Fitting a nanobody to an HNH endonuclease

The starting design is a 115-residue nanobody that rests its CDR1 and CDR3 loops against a helix and neighboring loops of an HNH endonuclease. Every structure and effect on binding described here is a prediction model's presumably sensible estimate, and none has been measured. Residues are numbered sequentially along each chain, without an antibody numbering scheme.

Target sequence: MKEDKAGKGAVRWADVIEITAVNLANKARATVASSNGQQVSRTVKNKDLRFAPADDFKKYIEALIKDQEGRCAITGIEMQHFGREDDPQLLCSLDRIDSDGHYEPGNLQIVCRFVNRWKSDTKDDEFRRLVALVRCAGDPG

Starting binder sequence: QLQLVESGGGLVQAGGSMRLSCAASRNIYLYEMGWHRQAPGKQRELVAKIIHPGTDYADSVKGRFTISRDNTKNTVYLQMNSLKVEDTAVYYCAALLNRVTGPYWGQGTQVTVSS

Predicted structure:
């Protein structure tokens, strides 16, 4: 049994992942319910949640976290989990790879909260390019 | 770390049938699963893929090959019928959760079709 990645007690890694996945799924559902037509500076229109049965959404998020080994998909930084974090900026956050697309298989990744905020609606490949530039510029040497 | 292990390859006469299996180390229900092949001196090409619930096939294998999965066994199959010499290749299983992380690959299994 793998030790709890949060390091905050004898909690199963699988349970930590599930709690995070539920939290992220609920936030996405709220976003879908409230955000139709609210993106004034971008072409993001109505978003859909395209998982059937509905429980597949949570399971997909769990699969993403496991697939990424708990690390941010863009930066590789080890993410923290809801209720167990030391730094809320490192919490898992659900990112649509194409921000004009839906919450659907293939279009999602898990990133740190701060990464998601900085990426906003920037194209995924352009954001990754910019992160690489920042990394190079800040590396003394 | 998702691991994929192919089996079922070997030597078969043209016109024959063969079934390849790909066992995954964890639940693959929400992964796009695929079979690719690489003939000597050629680039690896997609043969078949299965996403819940759809399937897609290369034109060269339509009507002859069938991809399927058994999520309770975490296994994907490629049923190959009416095999031709040009189907000779190493066949690889692939699993993909999204396009930016790239696929996991198995080690490959050799399929040789003799005339």

In CDR1, binder Tyr29, Leu30 and Tyr31 lie along the target helix that carries Asp56, Tyr60 and Asp67. In CDR3, binder Leu97 and Tyr104 meet the same helix, while Asn98 and Val100 reach across to target Ile97. Each design is made from the running best, initially this starting design, and compared with it.

The first design carries Y31L, replacing a tyrosine that hydrogen bonds to target Asp67. It ranks lower, and the model cannot place it reliably on the target. Leucine has no side-chain donor to offer the aspartate, which probably accounts for the loss.

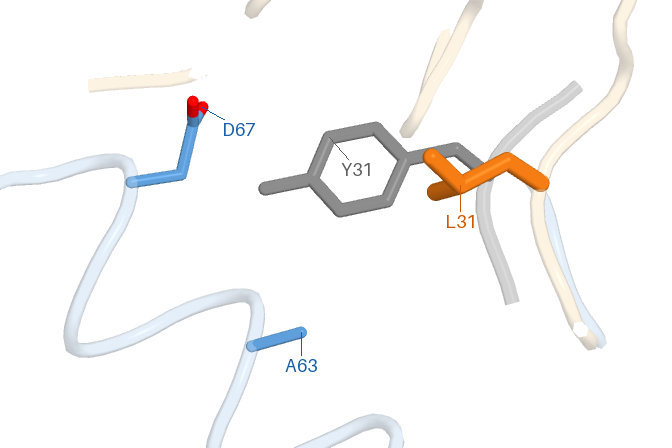
Y31L is shown with the old side chain in gray, the new one in orange, and target Ala63 and Asp67 in blue. In every panel, a dashed line is a polar contact in that particular model; the discussion ignores those that don't recur across predictions.

The second design combines Y31H and N98M. Binder Tyr31 bonds to target Asp67, while binder Asn98 lies against target Ile97 and Gly106 and hydrogen bonds to the backbone of Leu108. The calculation strongly disfavors the pair and gives no dependable complex. Histidine may be too short to reach the aspartate, and methionine lacks asparagine's amide, so either could be responsible.

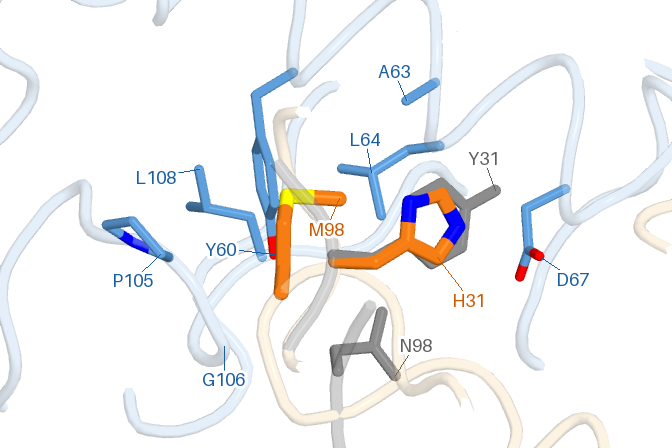
Y31H and N98M are laid onto the earlier pose, near target Asp67, Gly106 and Leu108.

N98Y alone changes the asparagine that bonds to the target backbone at Leu108. This design scores far below the running best, and its placement is uncertain. A short amide can approach a backbone closely, whereas a tyrosine ring probably crowds it.

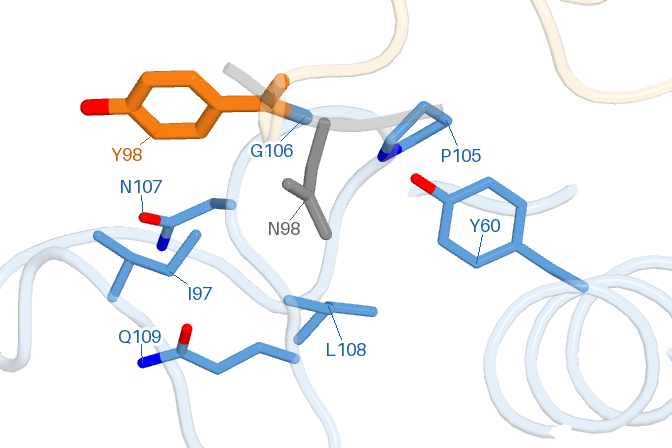
N98Y is shown among target Tyr60, Ile97, Gly106 and Leu108.

Next come L30N and R99S together. Binder Leu30 rests on target Asp56, Lys59 and Tyr60, and binder Arg99 only grazes target Gly106. The design underperforms by a wide margin in silico, with no settled binding mode. Losing a nonpolar contact with the helix is a plausible cause, although the serine may also contribute.

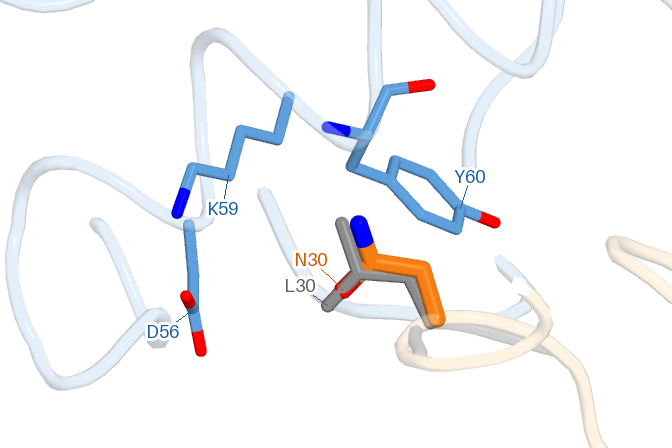
L30N is shown beside target Asp56, Lys59 and Tyr60.

Y31A cuts the tyrosine that bonds to target Asp67 down to a methyl group. The design ranks far lower and has no trustworthy pose. The drop exceeds that for leucine, suggesting that bulk matters here as well as hydrogen bonding, perhaps by supporting the loop's shape.

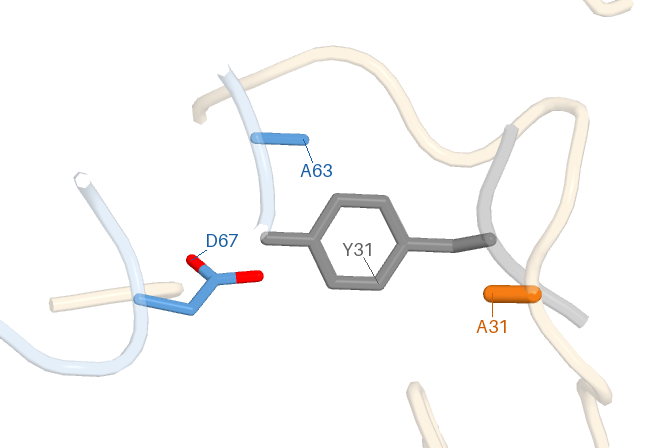
Y31A is shown near target Ala63 and Asp67.

With N98W, an indole replaces the amide that sits by target Ile97, Gly106 and Leu108. The result is heavily disfavored, and the model finds no convincing fit. Tryptophan can donate a hydrogen bond, but its large ring is unlikely to reproduce asparagine's geometry.

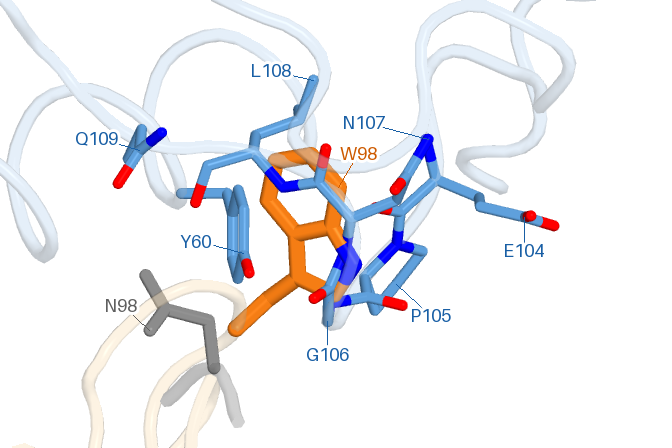
N98W is laid onto the earlier pose, by target Tyr60, Gly106 and Leu108.

V100N puts an amide in place of a valine that touches target Ile97. This design outperforms the start in silico and becomes the running best. Binder Asn100 keeps the Ile97 contact, lies against target Arg128, and hydrogen bonds to target Gln109 and Asp124. Next door, binder Arg99 gains a hydrogen bond to the backbone of target Gly106. The valine's hydrophobic contact tells only part of the story: the surrounding patch is polar, and an amide that both donates and accepts hydrogen bonds appears to use it more fully.

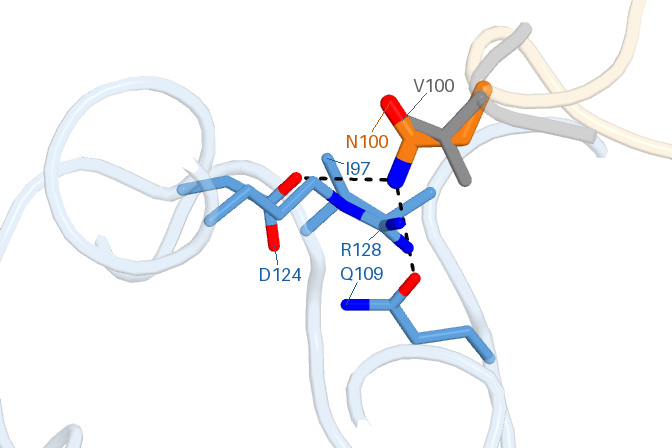
V100N is shown with target Ile97, Gln109, Asp124 and Arg128.

N100K exchanges that asparagine, with its bonds to target Gln109 and Asp124, for lysine. It scores far below the new running best and cannot be positioned with confidence. Lysine might pair with Asp124, but it may be too long, and it would bring a positive charge near target Arg128.

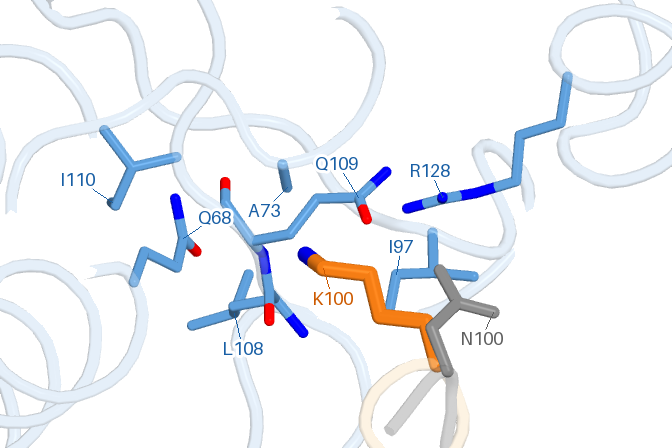
N100K is laid onto the earlier pose, near target Ile97, Gln109 and Arg128.

Another design pairs L30T with R99I. Binder Leu30 contacts the target helix, and binder Arg99 now lies against target Ile97 and Asn107 while bonding to the backbone of Gly106. The pair ranks far lower, leaving no reliable contacts to inspect. Threonine adds polarity at the helix, and isoleucine cannot form side-chain hydrogen bonds, but these possible costs cannot be separated.

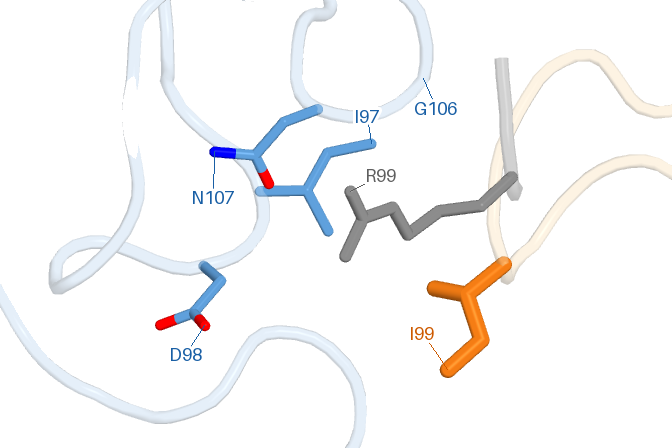
R99I is shown beside target Ile97, Gly106 and Asn107.

N98F places phenylalanine where asparagine bonds to the backbone of target Leu108. The calculation strongly disfavors it and leaves the docking unresolved. As with tyrosine and tryptophan, the likely difficulty is a ring in a space suited to a small polar group.

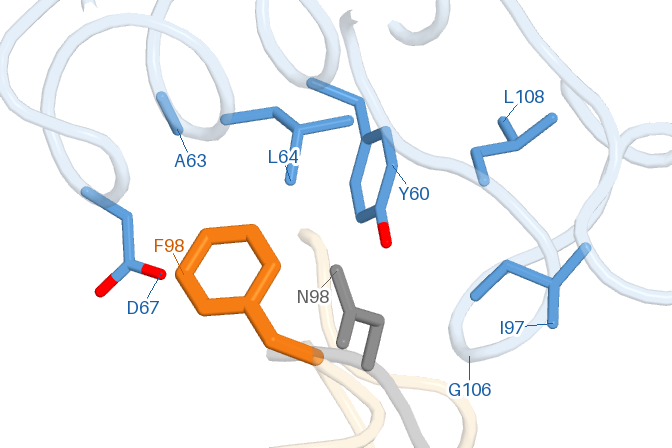
N98F is shown among target Tyr60, Leu64, Ile97 and Leu108.

N100L and Y104N then alter CDR3 together. Binder Asn100 bonds to target Gln109 and Asp124, and binder Tyr104 both touches and bonds to target Asp67. This design greatly underperforms in silico and yields no dependable pose. Leucine cannot make the amide's hydrogen bonds, and the shorter residue at 104 may fall short of Asp67, so both sites may suffer.

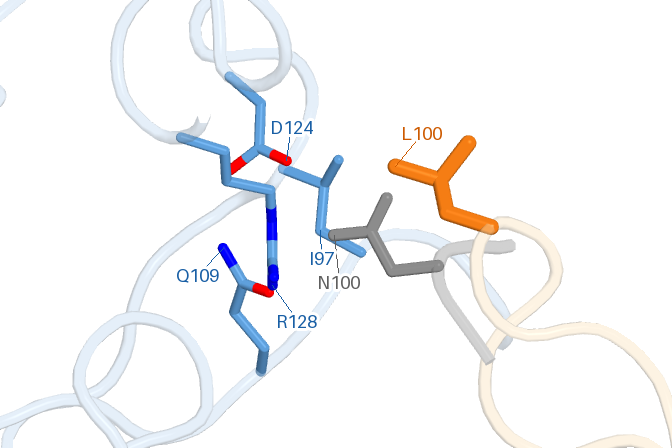
N100L is laid onto the earlier pose, with target Ile97, Gln109, Asp124 and Arg128.

L97Y and R99Y introduce tyrosines on either side of binder Asn98. The leucine nestles against target Tyr60, Ala63, Leu64 and Asp67, with its backbone bonded to Tyr60, and the arginine engages the target loop at Gly106. The design scores far below the running best, and its orientation is unclear. Either ring could crowd the interface or distort CDR3.

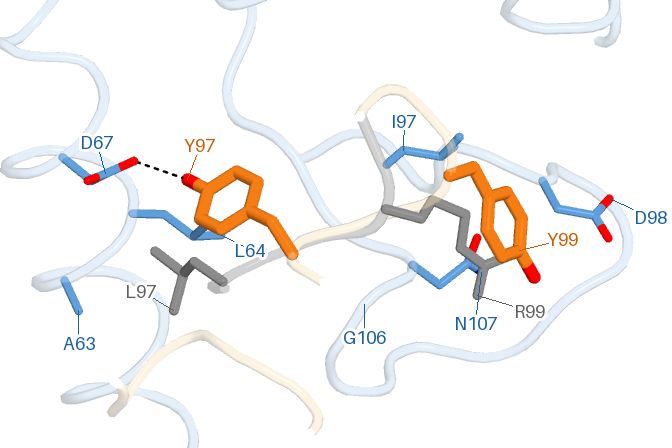
L97Y and R99Y are shown near target Ala63, Leu64, Ile97 and Gly106.

L30V shortens the leucine that lies on target Asp56, Lys59 and Tyr60. It ranks higher and is carried forward with V100N. The binder shifts, placing Val30 farther along the target helix against Tyr60, Ala63, Leu64 and Asp67. Binder Tyr29 trades its contacts with target Asp56 for packing against Tyr60, binder Tyr31 settles against target Asp67, and binder Leu97 loses its backbone bond to target Tyr60. The smaller nonpolar side chain seems to allow a seating worth more than the hydrogen bonds given up.

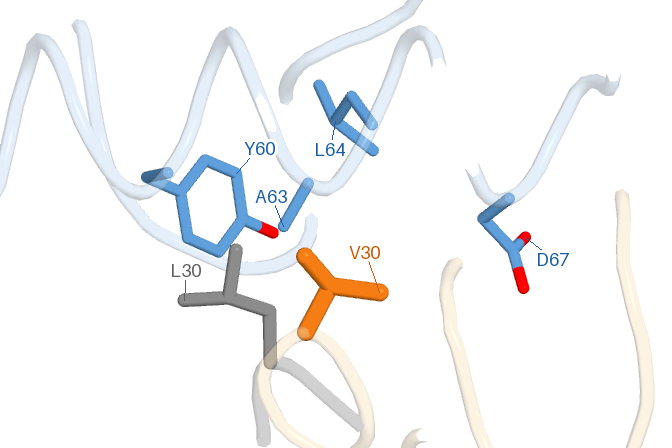
L30V is shown with the old binder laid onto the new pose, against target Tyr60, Ala63, Leu64 and Asp67.

V30L and Y31R restore the leucine in place of the valine on that patch and replace the tyrosine bonded to target Asp67. The design ranks about level, so the running best stays. Binder Leu30 returns to target Asp56, Lys59 and Tyr60, binder Leu97 regains its backbone bond, and binder Arg31 forms a salt bridge with target Asp67. Since leucine previously ranked below valine, the salt bridge may be making up the difference.

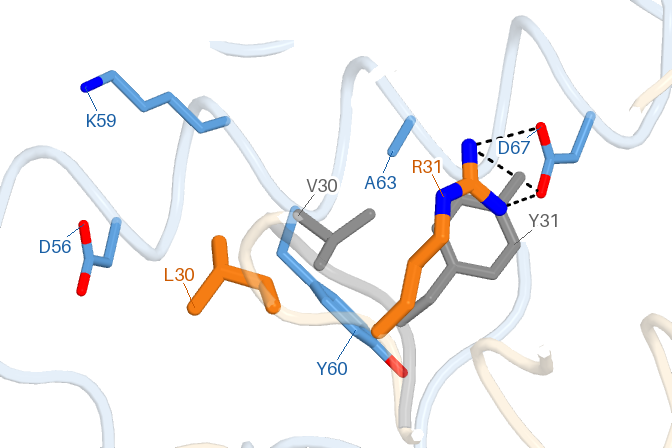
V30L and Y31R are shown with the old binder laid onto the new pose, along target Asp56, Tyr60 and Asp67.

R26K and H52L change an arginine that now forms a salt bridge with target Asp67 and a CDR2 histidine that only brushes target Pro105. The calculation favors this design, and both mutations join the running best. Binder Lys26 preserves the salt bridge, while binder Leu52 and Ile51 both close against the proline. Nonpolar packing on its ring is the more visible explanation, but neither mutation is tested alone.

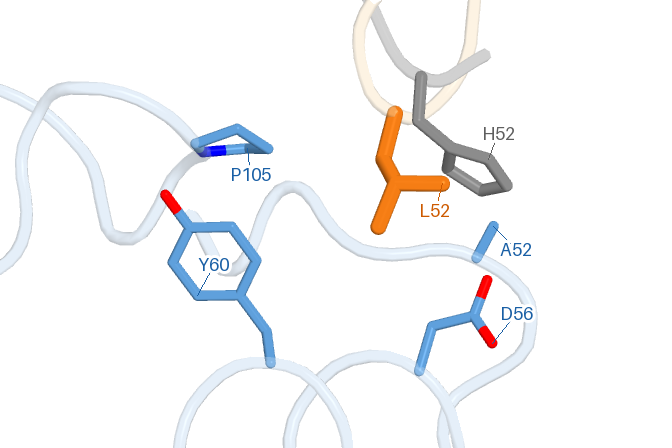
H52L is shown with target Pro105, Asp56 and Tyr60.

Y29V removes a ring that now spans target Lys59, Tyr60 and Ala63. The design scores below the running best. Valine reaches only Ala63, so the likely cost is reduced coverage of the helix. The side chain that suits position 30 appears too small one residue earlier.

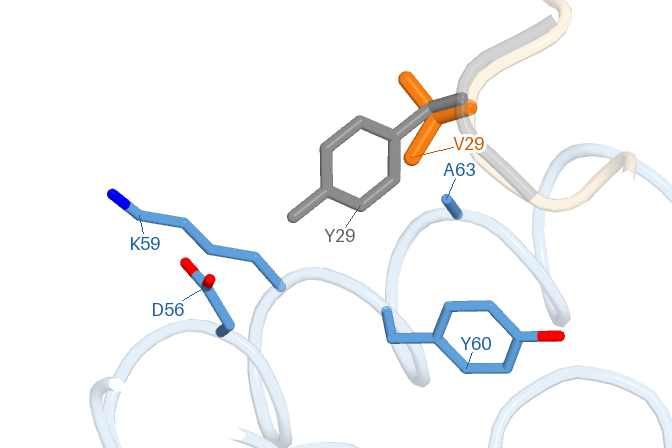
Y29V is shown beside target Lys59, Tyr60 and Ala63.

V30I comes with N98H. In the running best, the valine contacts target Tyr60, Ala63, Leu64 and Asp67, and the asparagine contacts target Ile97 and Gly106. This design ranks far lower. Binder Ile30 keeps the valine's contacts and adds a backbone hydrogen bond to Tyr60, but His98 loses Gly106. Binder Arg99 and Asn100 also lose their packing against target Ile97 and Arg128, respectively. A disturbance of CDR3 by histidine would fit the other results at 98, though isoleucine may share the blame.

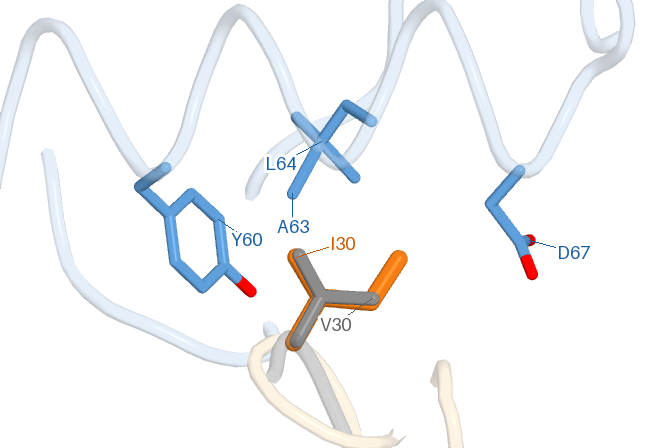
V30I is shown against target Tyr60, Ala63, Leu64 and Asp67.

N100D converts an amide that bonds to target Asp124 and touches Arg128 into a carboxylate. The design is strongly disfavored by the calculation. Binder Asp100 forms a salt bridge with Arg128 but sits close to the negative Asp124. Repulsion and the loss of a hydrogen bond donor probably outweigh the new pairing.

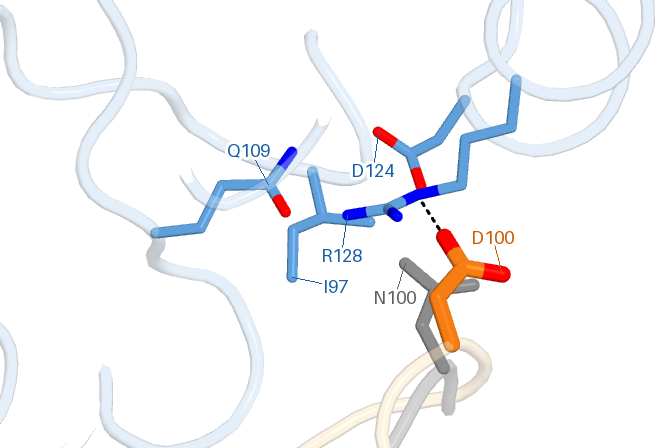
N100D is shown with target Ile97, Gln109, Asp124 and Arg128.

The best design overall carries R26K, L30V, H52L and V100N. It ranks far higher than the start, and its interface is predicted with moderate confidence.

Final binder sequence: QLQLVESGGGLVQAGGSMRLSCAASKNIYVYEMGWHRQAPGKQRELVAKIILPGTDYADSVKGRFTISRDNTKNTVYLQMNSLKVEDTAVYYCAALLNRNTGPYWGQGTQVTVSS

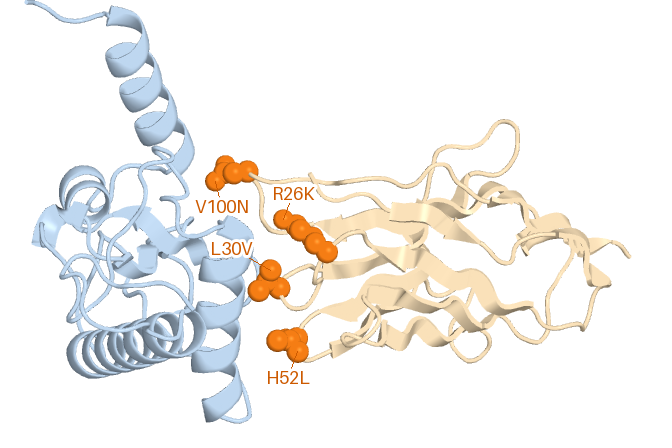
The final complex has the target in pale blue and the binder in pale orange, with side chains that differ from the start as orange spheres.

Along the target helix, the predictions favor a broad aromatic side chain at binder position 29 and a compact nonpolar one, valine, at 30. Target Asp67 is best met by a positive charge at 26 and a long hydrogen bond donor at 31, where tyrosine serves and arginine is a plausible alternative. Nonpolar residues at binder positions 51 and 52 cover target Pro105.

In CDR3, the predictions favor asparagine at 98, against target Ile97 and Gly106, and again at 100, between the opposite charges of target Asp124 and Arg128. Keeping binder Leu97, Arg99 and Tyr104, and keeping position 30 nonpolar, is prudent, although that evidence comes only from paired mutations. The changes to avoid for predicted binding are shrinking position 29, removing the donor at 31, putting a bulky ring at 98, and placing a charge of either sign at 100.